# Side-chain recognition between a minibinder and a GNAT family N-acetyltransferase

The target is a GNAT family N-acetyltransferase from Bacteroidales.

Target sequence: MIRDLQEKDIPRILDIWLDSNLEAHHFISDGFWFKNLPFVETTLPQSEVYVCLFHDSIVGFIGLSDDFIEGLFVASEYRSQGIGKQLLDYVKQEHHTLKLNVYIKNMRAVDFYKRNGFHINTNFIDEQTGENNHEMIWSKRQVL

Starting binder sequence: SPRFEIPQWFDDFLKRLAKRDPEKAKRLKEGIEKVVREANENPDADEEYLRRKMREVFREYNR

The predicted pose of the binder on its target:
């Protein structure tokens, strides 16, 4: 089941966010993610956020501002069960285009977005980490 | 380089917010900049201090 974020969900959302980034980004200092956590917490109430529930537990979430995906995260024990695709398909229904940034070394995420219709638009360096990023874009196909 | 920095992605988020609600984005940016500056001036400030202060900014400007 997918629903809108509720204020009570925020502690669990932050746990998923932190665990996912630490696991996926060994090439970046753990301290970077801990220092970002307060900023993530302030963005959640200002963002379009959906949570995925499994047996009454939040197992993933997606956050957006307009057409920009701020993040898409699935709890590690629930990966490879299609939850990421479900969240992404959910937001695709109401958007004509979607954009995101992803670290190039996060190859699992890059492959996931490619399989889900995103293409690489441009590359840039995140100056605070020194790591290369893709900007990736998806556009809804024209329907007759 | 300071102990606490505003991440680039957060500045980008504020730019997107400003397109929808310029006054809220301005207030949030100013509040966050003040908190980060004050945390860097306080030798005892840690990540928990920063989180607590940033929650105060959010509550003040979000009604």
């Amino acid at each position: 089941m997918i629903r809108d974020l509720q204020e009570k969900d925020i502690p669990r959302i932050l746990d998923i966010w932190l665990d996912s980034n630490l696991e996926a980004h060994h090439f970046i200092s753990d301290g970077f993610w801990f220092k970002n956590l307060p900023f993530v917490e302030t963005t959640l109430p200002q963002s379009e956020v959906y949570v995925c529930l499994f047996h009454d537990s939040i197992v993933g979430f997606i956050g957006l501002s307009d057409d920009f995906i701020e993040g898409l995260f699935v709890a590690s024990e629930y990966r490879s069960q299609g939850i990421g695709k479900q969240l992404l398909d959910y937001v695709k229904q109401e958007h004509h285009t979607l954009k995101l940034n992803v670290y190039i070394k996060n190859m699992r995420a890059v492959d996931f977005y490619k399989r889900n219709g995103f293409h690489i638009n441009t590359n840039f360096i995140d100056e605070q980490t020194g790591e290369n990023n893709h900007e990736m874009i998806w556009s809804k196909r024209q329907v007759l | 380089s300071p102990r606490f920095e505003i991440p680039q992605w957060f500045d980008d988020f504020l730019k997107r917010l400003a397109k929808r609600d310029p006054e809220k984005a301005k207030r949030l940016k100013e509040g966050i900049e003040k908190v980060v500056r004050e945390a860097n001036e306080n030798p005892d400030a840690d990540e928990e201090y920063l989180r607590r202060k940033m929650r105060e900014v959010f509550r003040e400007y979000n009604r």

All structures here are computed rather than measured, as is every verdict on whether a substitution strengthens, weakens or preserves binding.

(1) Changing glutamate 47 to leucine, in the binder's third helix, is favored by the calculation. The glutamate rests against the target's Lys35 without forming a salt bridge, whereas leucine reaches both Lys35 and Phe34. An aromatic ring and the hydrocarbon stem of a lysine probably suit a nonpolar partner better. This variant becomes the template.

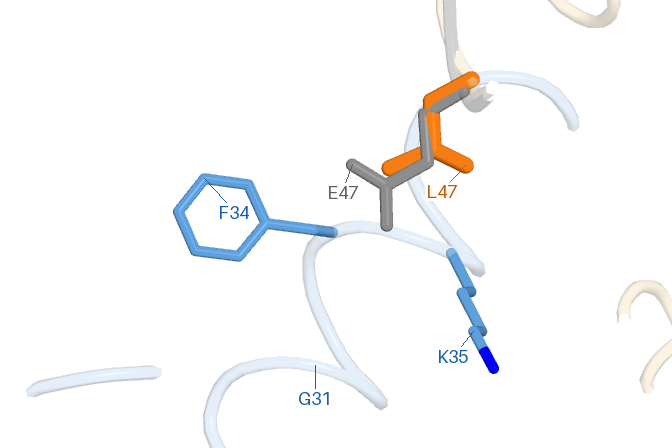
Glutamate 47 to leucine near the target's Phe34 and Lys35, with the old side chain gray, the new one orange and target residues blue. These views use one predicted model apiece and draw its polar contacts as dashes; some don't hold up in repeat predictions, and the text doesn't count them.

(2) Phenylalanine 10 to tyrosine, in the first helix, is predicted to be tolerated. The ring stays on the target's Phe39 but leaves Thr43, and binder Ile32 loses touch with Phe39. The added hydroxyl brings no evident benefit, and the template keeps phenylalanine.

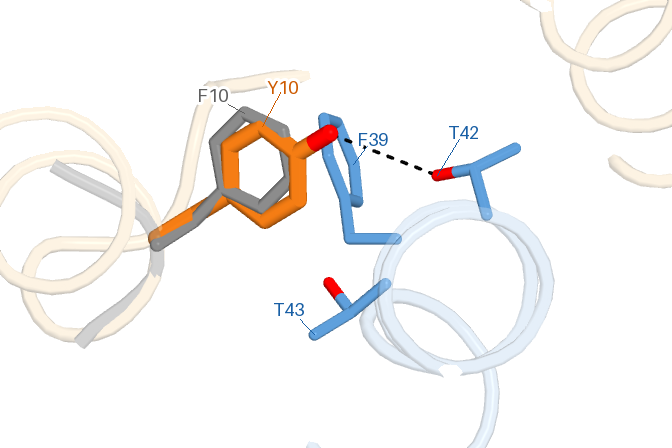
Phenylalanine 10 to tyrosine beside the target's Phe39, Thr42 and Thr43.

(3) Arginine 16 to glutamate, also in the first helix, is strongly disfavored by the calculation. Arginine lies against the target's Phe68 and forms a salt bridge with Glu70. The variant yields no reliable pose, so its contacts cannot be read, but a negative charge would be expected to repel Glu70. Arginine stays.

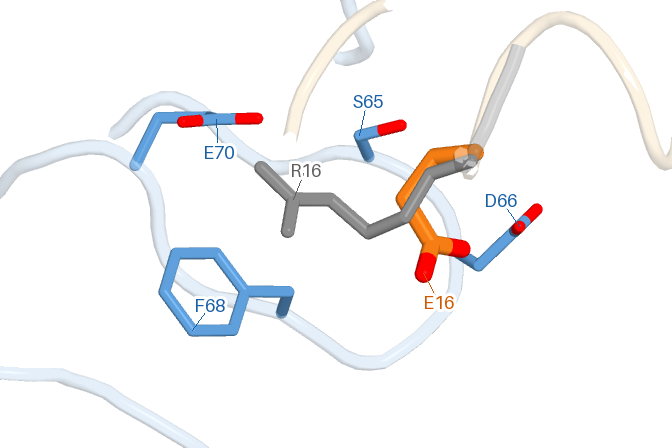
Arginine 16 to glutamate, overlaid on the template's pose, with the target's Asp66, Phe68 and Glu70.

(4) With arginine 16 to glutamine, predicted affinity decreases sharply. Glutamine makes no stable contact with the target, and the binder shifts, losing the backbone hydrogen bonds that link its Arg3 and Gln8 to the target's Lys35 and Gln128. Since a neutral residue also fares badly, repulsion alone is unlikely to explain the glutamate result. The template is unchanged.

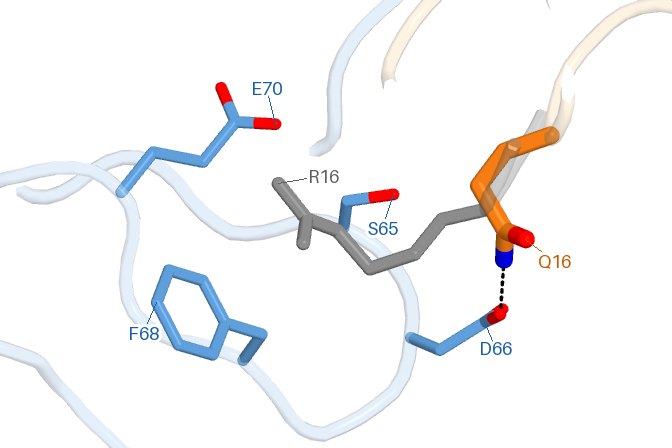
Arginine 16 to glutamine near the target's Ser65, Phe68 and Glu70.

(5) Tryptophan 9 to phenylalanine, in the first helix, is predicted to be damaging. Tryptophan covers the target's Asn36, Phe39, Val40 and Thr43 and hydrogen-bonds to Asn36. The smaller ring has no hydrogen-bond donor and falls short of Thr43, and either loss could matter. Tryptophan is retained.

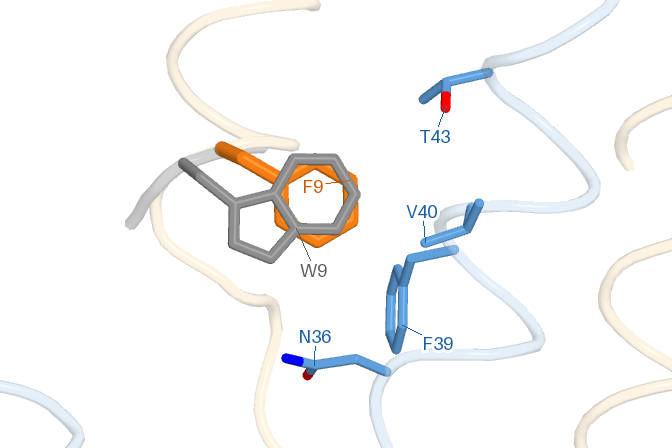
Tryptophan 9 to phenylalanine with the target's Asn36, Phe39, Val40 and Thr43.

(6) Arginine 51 to glutamine, in the third helix, leaves predicted affinity about the same. Both residues touch the target's Pro38, and a hydrogen bond to Glu41 replaces the salt bridge. Binder Arg20 also gains a hydrogen bond to the target's Ser65. A neutral polar partner appears sufficient here, but the substitution is not carried forward.

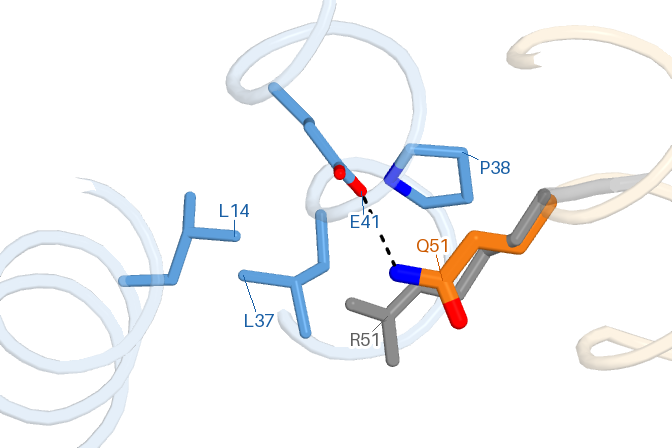
Arginine 51 to glutamine beside the target's Pro38 and Glu41.

(7) Phenylalanine 4 to tyrosine, in the binder's N-terminal loop, is predicted to be advantageous. Neither ring makes lasting contact with the target. Binder Arg16 gains a hydrogen bond to the target's Ser65, but the contacts do not explain how a change at position 4 helps. The variant becomes the template.

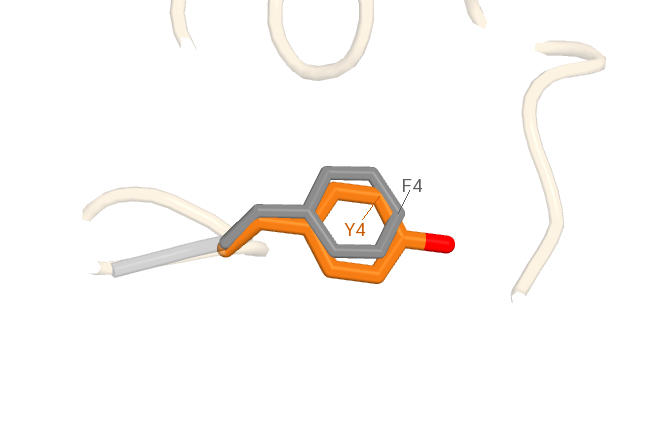
Phenylalanine 4 to tyrosine, with no target residue near enough to be drawn.

(8) Returning leucine 47 to glutamate is predicted to be severely damaging. Leucine's packing against the target's Phe34 and Lys35 gives way to glancing contact with these residues and Pro38, and binder Arg16 loses its bond to the target's Ser65. The reversal supports the inference that this patch rewards nonpolar contact, despite the lysine's charge. Leucine stays.

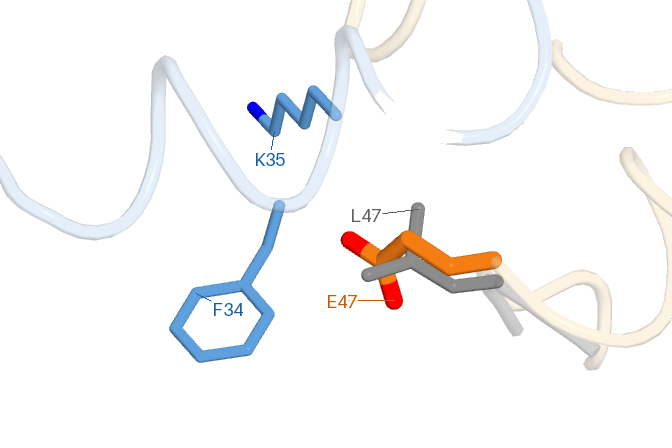
Leucine 47 to glutamate beside the target's Phe34 and Lys35.

(9) Tryptophan 9 to phenylalanine, now alongside binder Tyr4, is disfavored by the calculation. The hydrogen bond to the target's Asn36 and the contact with Thr43 again disappear. Binder Lys24 and Ile32 also let go of the target's Gln46 and Phe39, respectively, so the disturbance seems to spread. The template keeps tryptophan.

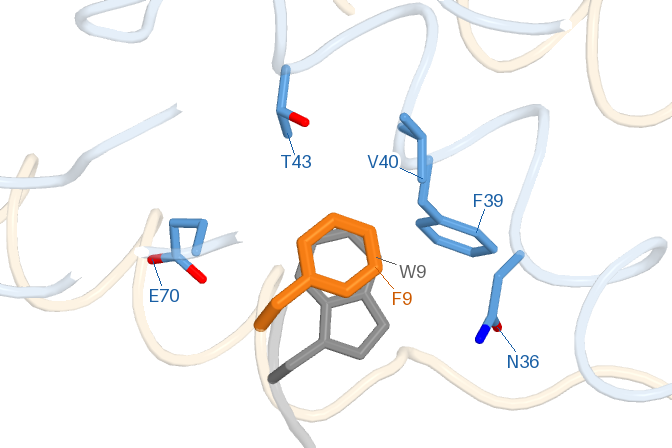
Tryptophan 9 to phenylalanine among the target's Asn36, Phe39, Val40 and Thr43.

(10) On changing phenylalanine 13 to glutamate, in the first helix, predicted affinity decreases steeply. The ring's packing against the target's Thr43 and Gln46 is exchanged for a hydrogen bond to Ser65, with the new carboxylate close to Glu70. Binder Phe10 and Met54 also lose contact with the target's Thr43 and Thr42, respectively. Lost packing and charge repulsion probably outweigh the new bond, and phenylalanine remains.

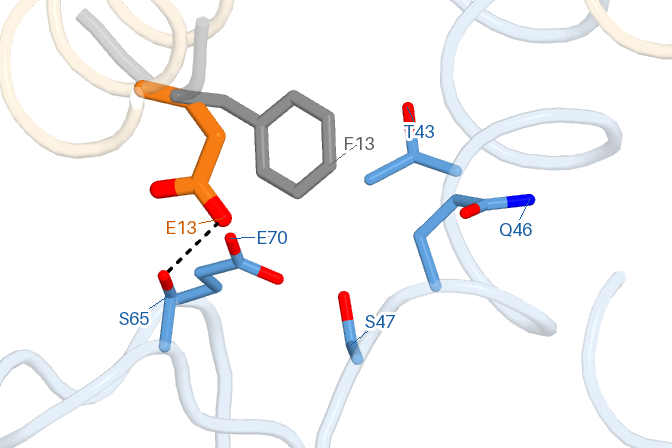
Phenylalanine 13 to glutamate with the target's Thr43, Gln46, Ser65 and Glu70.

(11) With phenylalanine 58 to isoleucine, in the third helix, predicted affinity increases. Phenylalanine touches the target's Thr42 and Gln46, isoleucine only Thr42. Binder Trp9, Leu17 and Arg20 now pack against the target's Asn36, Gln46 and Asp66, respectively. In exchange, binder Pro7 leaves Asn36, Trp9 loses its hydrogen bond to that residue, and Ile6 loses a backbone bond to the target's Gln128. The smaller side chain may let the helices settle more closely, although the mixed changes leave this uncertain. The variant becomes the template.

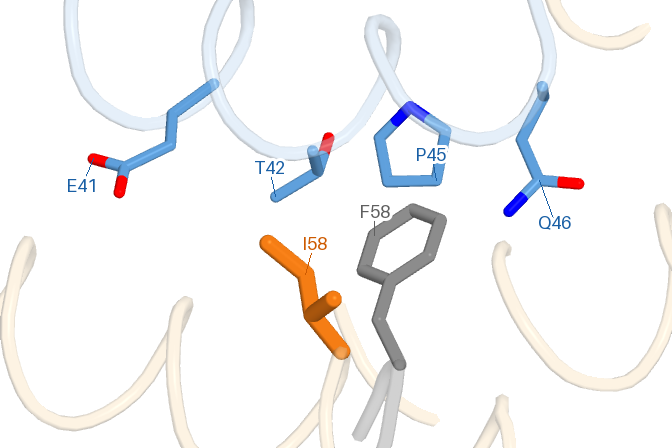
Phenylalanine 58 to isoleucine near the target's Thr42, Pro45 and Gln46.

(12) Phenylalanine 13 to tryptophan is neutral in the calculation. The larger ring keeps the target's Thr43 and Gln46, reaches Glu70 and hydrogen-bonds to Ser47 and Ser65, while binder Leu17 loses its contact with Gln46. The site seems to accept either aromatic residue, and the extra bonds bring no net gain. The template is unchanged.

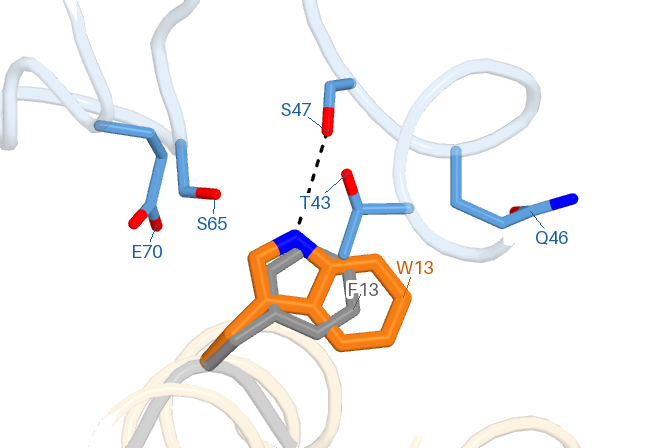
Phenylalanine 13 to tryptophan with the target's Thr43, Gln46, Ser47, Ser65 and Glu70.

(13) Arginine 16 to tyrosine is heavily disfavored by the calculation, and no dependable pose emerges. In this template arginine packs against the target's Ser65 and Phe68, without the earlier salt bridge. Taken together, the three replacements suggest a need for a long, flexible, positive side chain near the target's Asp66 and Glu70. Arginine is kept.

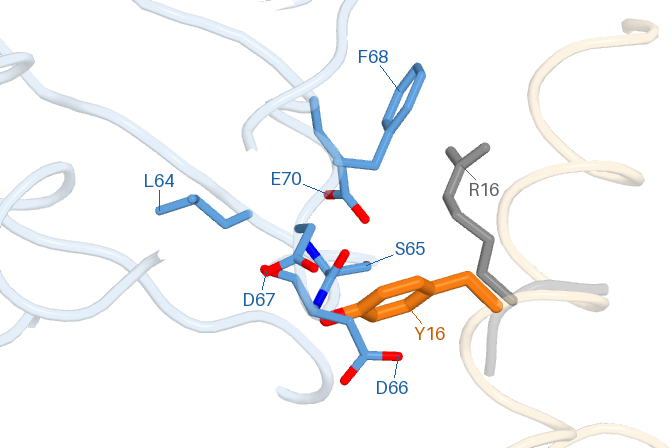
Arginine 16 to tyrosine, overlaid on the template's pose, with the target's Ser65, Asp66, Phe68 and Glu70.

(14) Phenylalanine 10 to tyrosine, on the template carrying Ile58, makes little difference to predicted affinity. This time the ring holds both Phe39 and Thr43 of the target and adds a hydrogen bond to Thr42. Binder Ile58 gains contact with the target's Pro45, but binder Lys24 loses its bond to Gln46. Gains and losses may cancel, and phenylalanine stays.

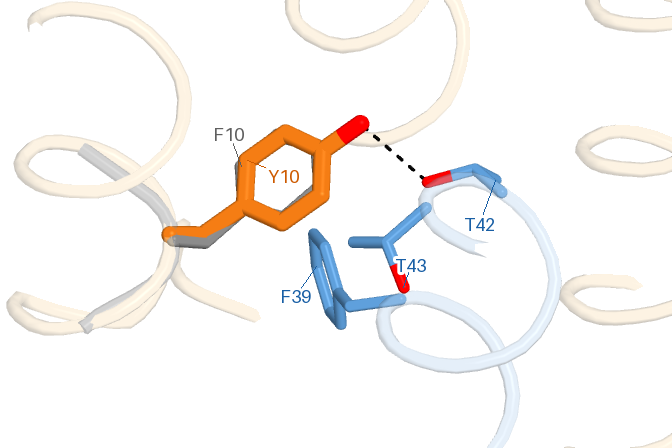
Phenylalanine 10 to tyrosine with the target's Phe39, Thr42 and Thr43.

(15) Tryptophan 9 to phenylalanine, on the same template, is predicted to be tolerated. Contact with the target's Thr43 is lost as before, while binder Pro7 regains Asn36. Here, however, tryptophan has no hydrogen bond to give up, which suggests that this bond accounted for the earlier penalties. The substitution is not adopted.

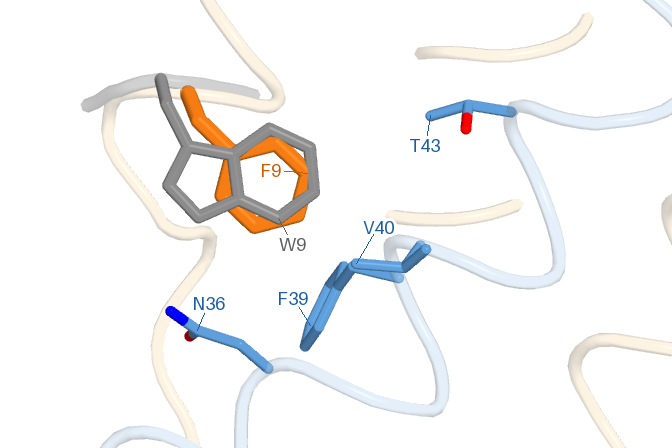
Tryptophan 9 to phenylalanine beside the target's Asn36, Phe39, Val40 and Thr43.

(16) Phenylalanine 10 to isoleucine is predicted to be damaging. Isoleucine touches the target's Phe39 but not Thr43. Binder Ile32 leaves the target's Thr42, and binder Trp9 trades packing on Asn36 for a hydrogen bond. Because tyrosine once lost Thr43 without penalty, the missing aromatic ring is the likelier cause. The template keeps phenylalanine.

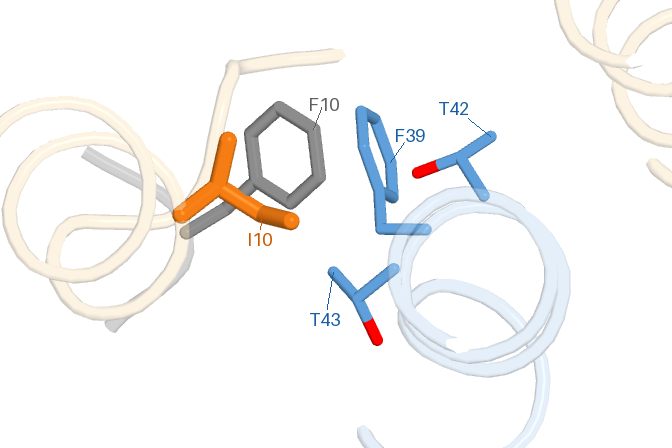
Phenylalanine 10 to isoleucine near the target's Phe39, Thr42 and Thr43.

The best design is variant 11, which carries Tyr4, Leu47 and Ile58. Its interface is modelled with confidence, and the calculation favors it strongly over the starting binder.

Final binder sequence: SPRYEIPQWFDDFLKRLAKRDPEKAKRLKEGIEKVVREANENPDADLEYLRRKMREVIREYNR

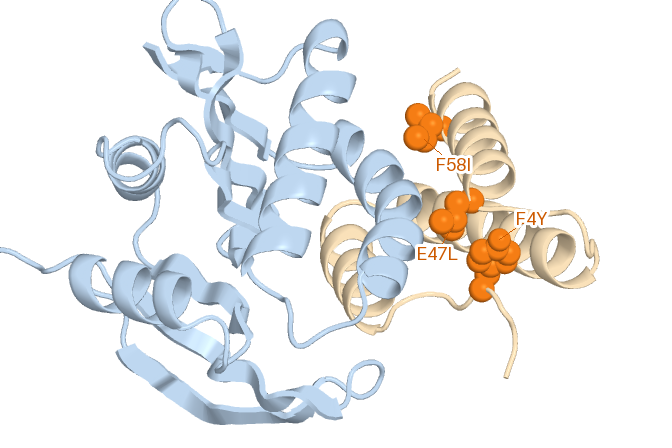
The final complex, with the target pale blue, the binder pale orange and the side chains that differ from the start as orange spheres.

Against the target's helical surface from Asn36 to Gln46, the predictions favor aromatic residues at binder positions 9, 10 and 13. Position 10 accepts phenylalanine or tyrosine, and position 13 phenylalanine or tryptophan. Tryptophan is the safer choice at 9, particularly where it can hydrogen-bond to the target's Asn36. Binder Ile32, Val36, Leu50 and Met54 add nonpolar contact around the target's Pro38, Phe39 and Thr42, although they were not varied.

Around this core, the predictions favor arginine at binder position 16 against the target's Phe68, leucine at 47 against Phe34 and Lys35, and isoleucine over phenylalanine at 58 against Thr42. Either arginine or glutamine at 51 serves the target's Glu41, and tyrosine at 4 is preferred for reasons that remain unclear. The calculation argues against replacing binder Arg16, putting glutamate at 13 or 47, and giving up the aromatic ring at 10.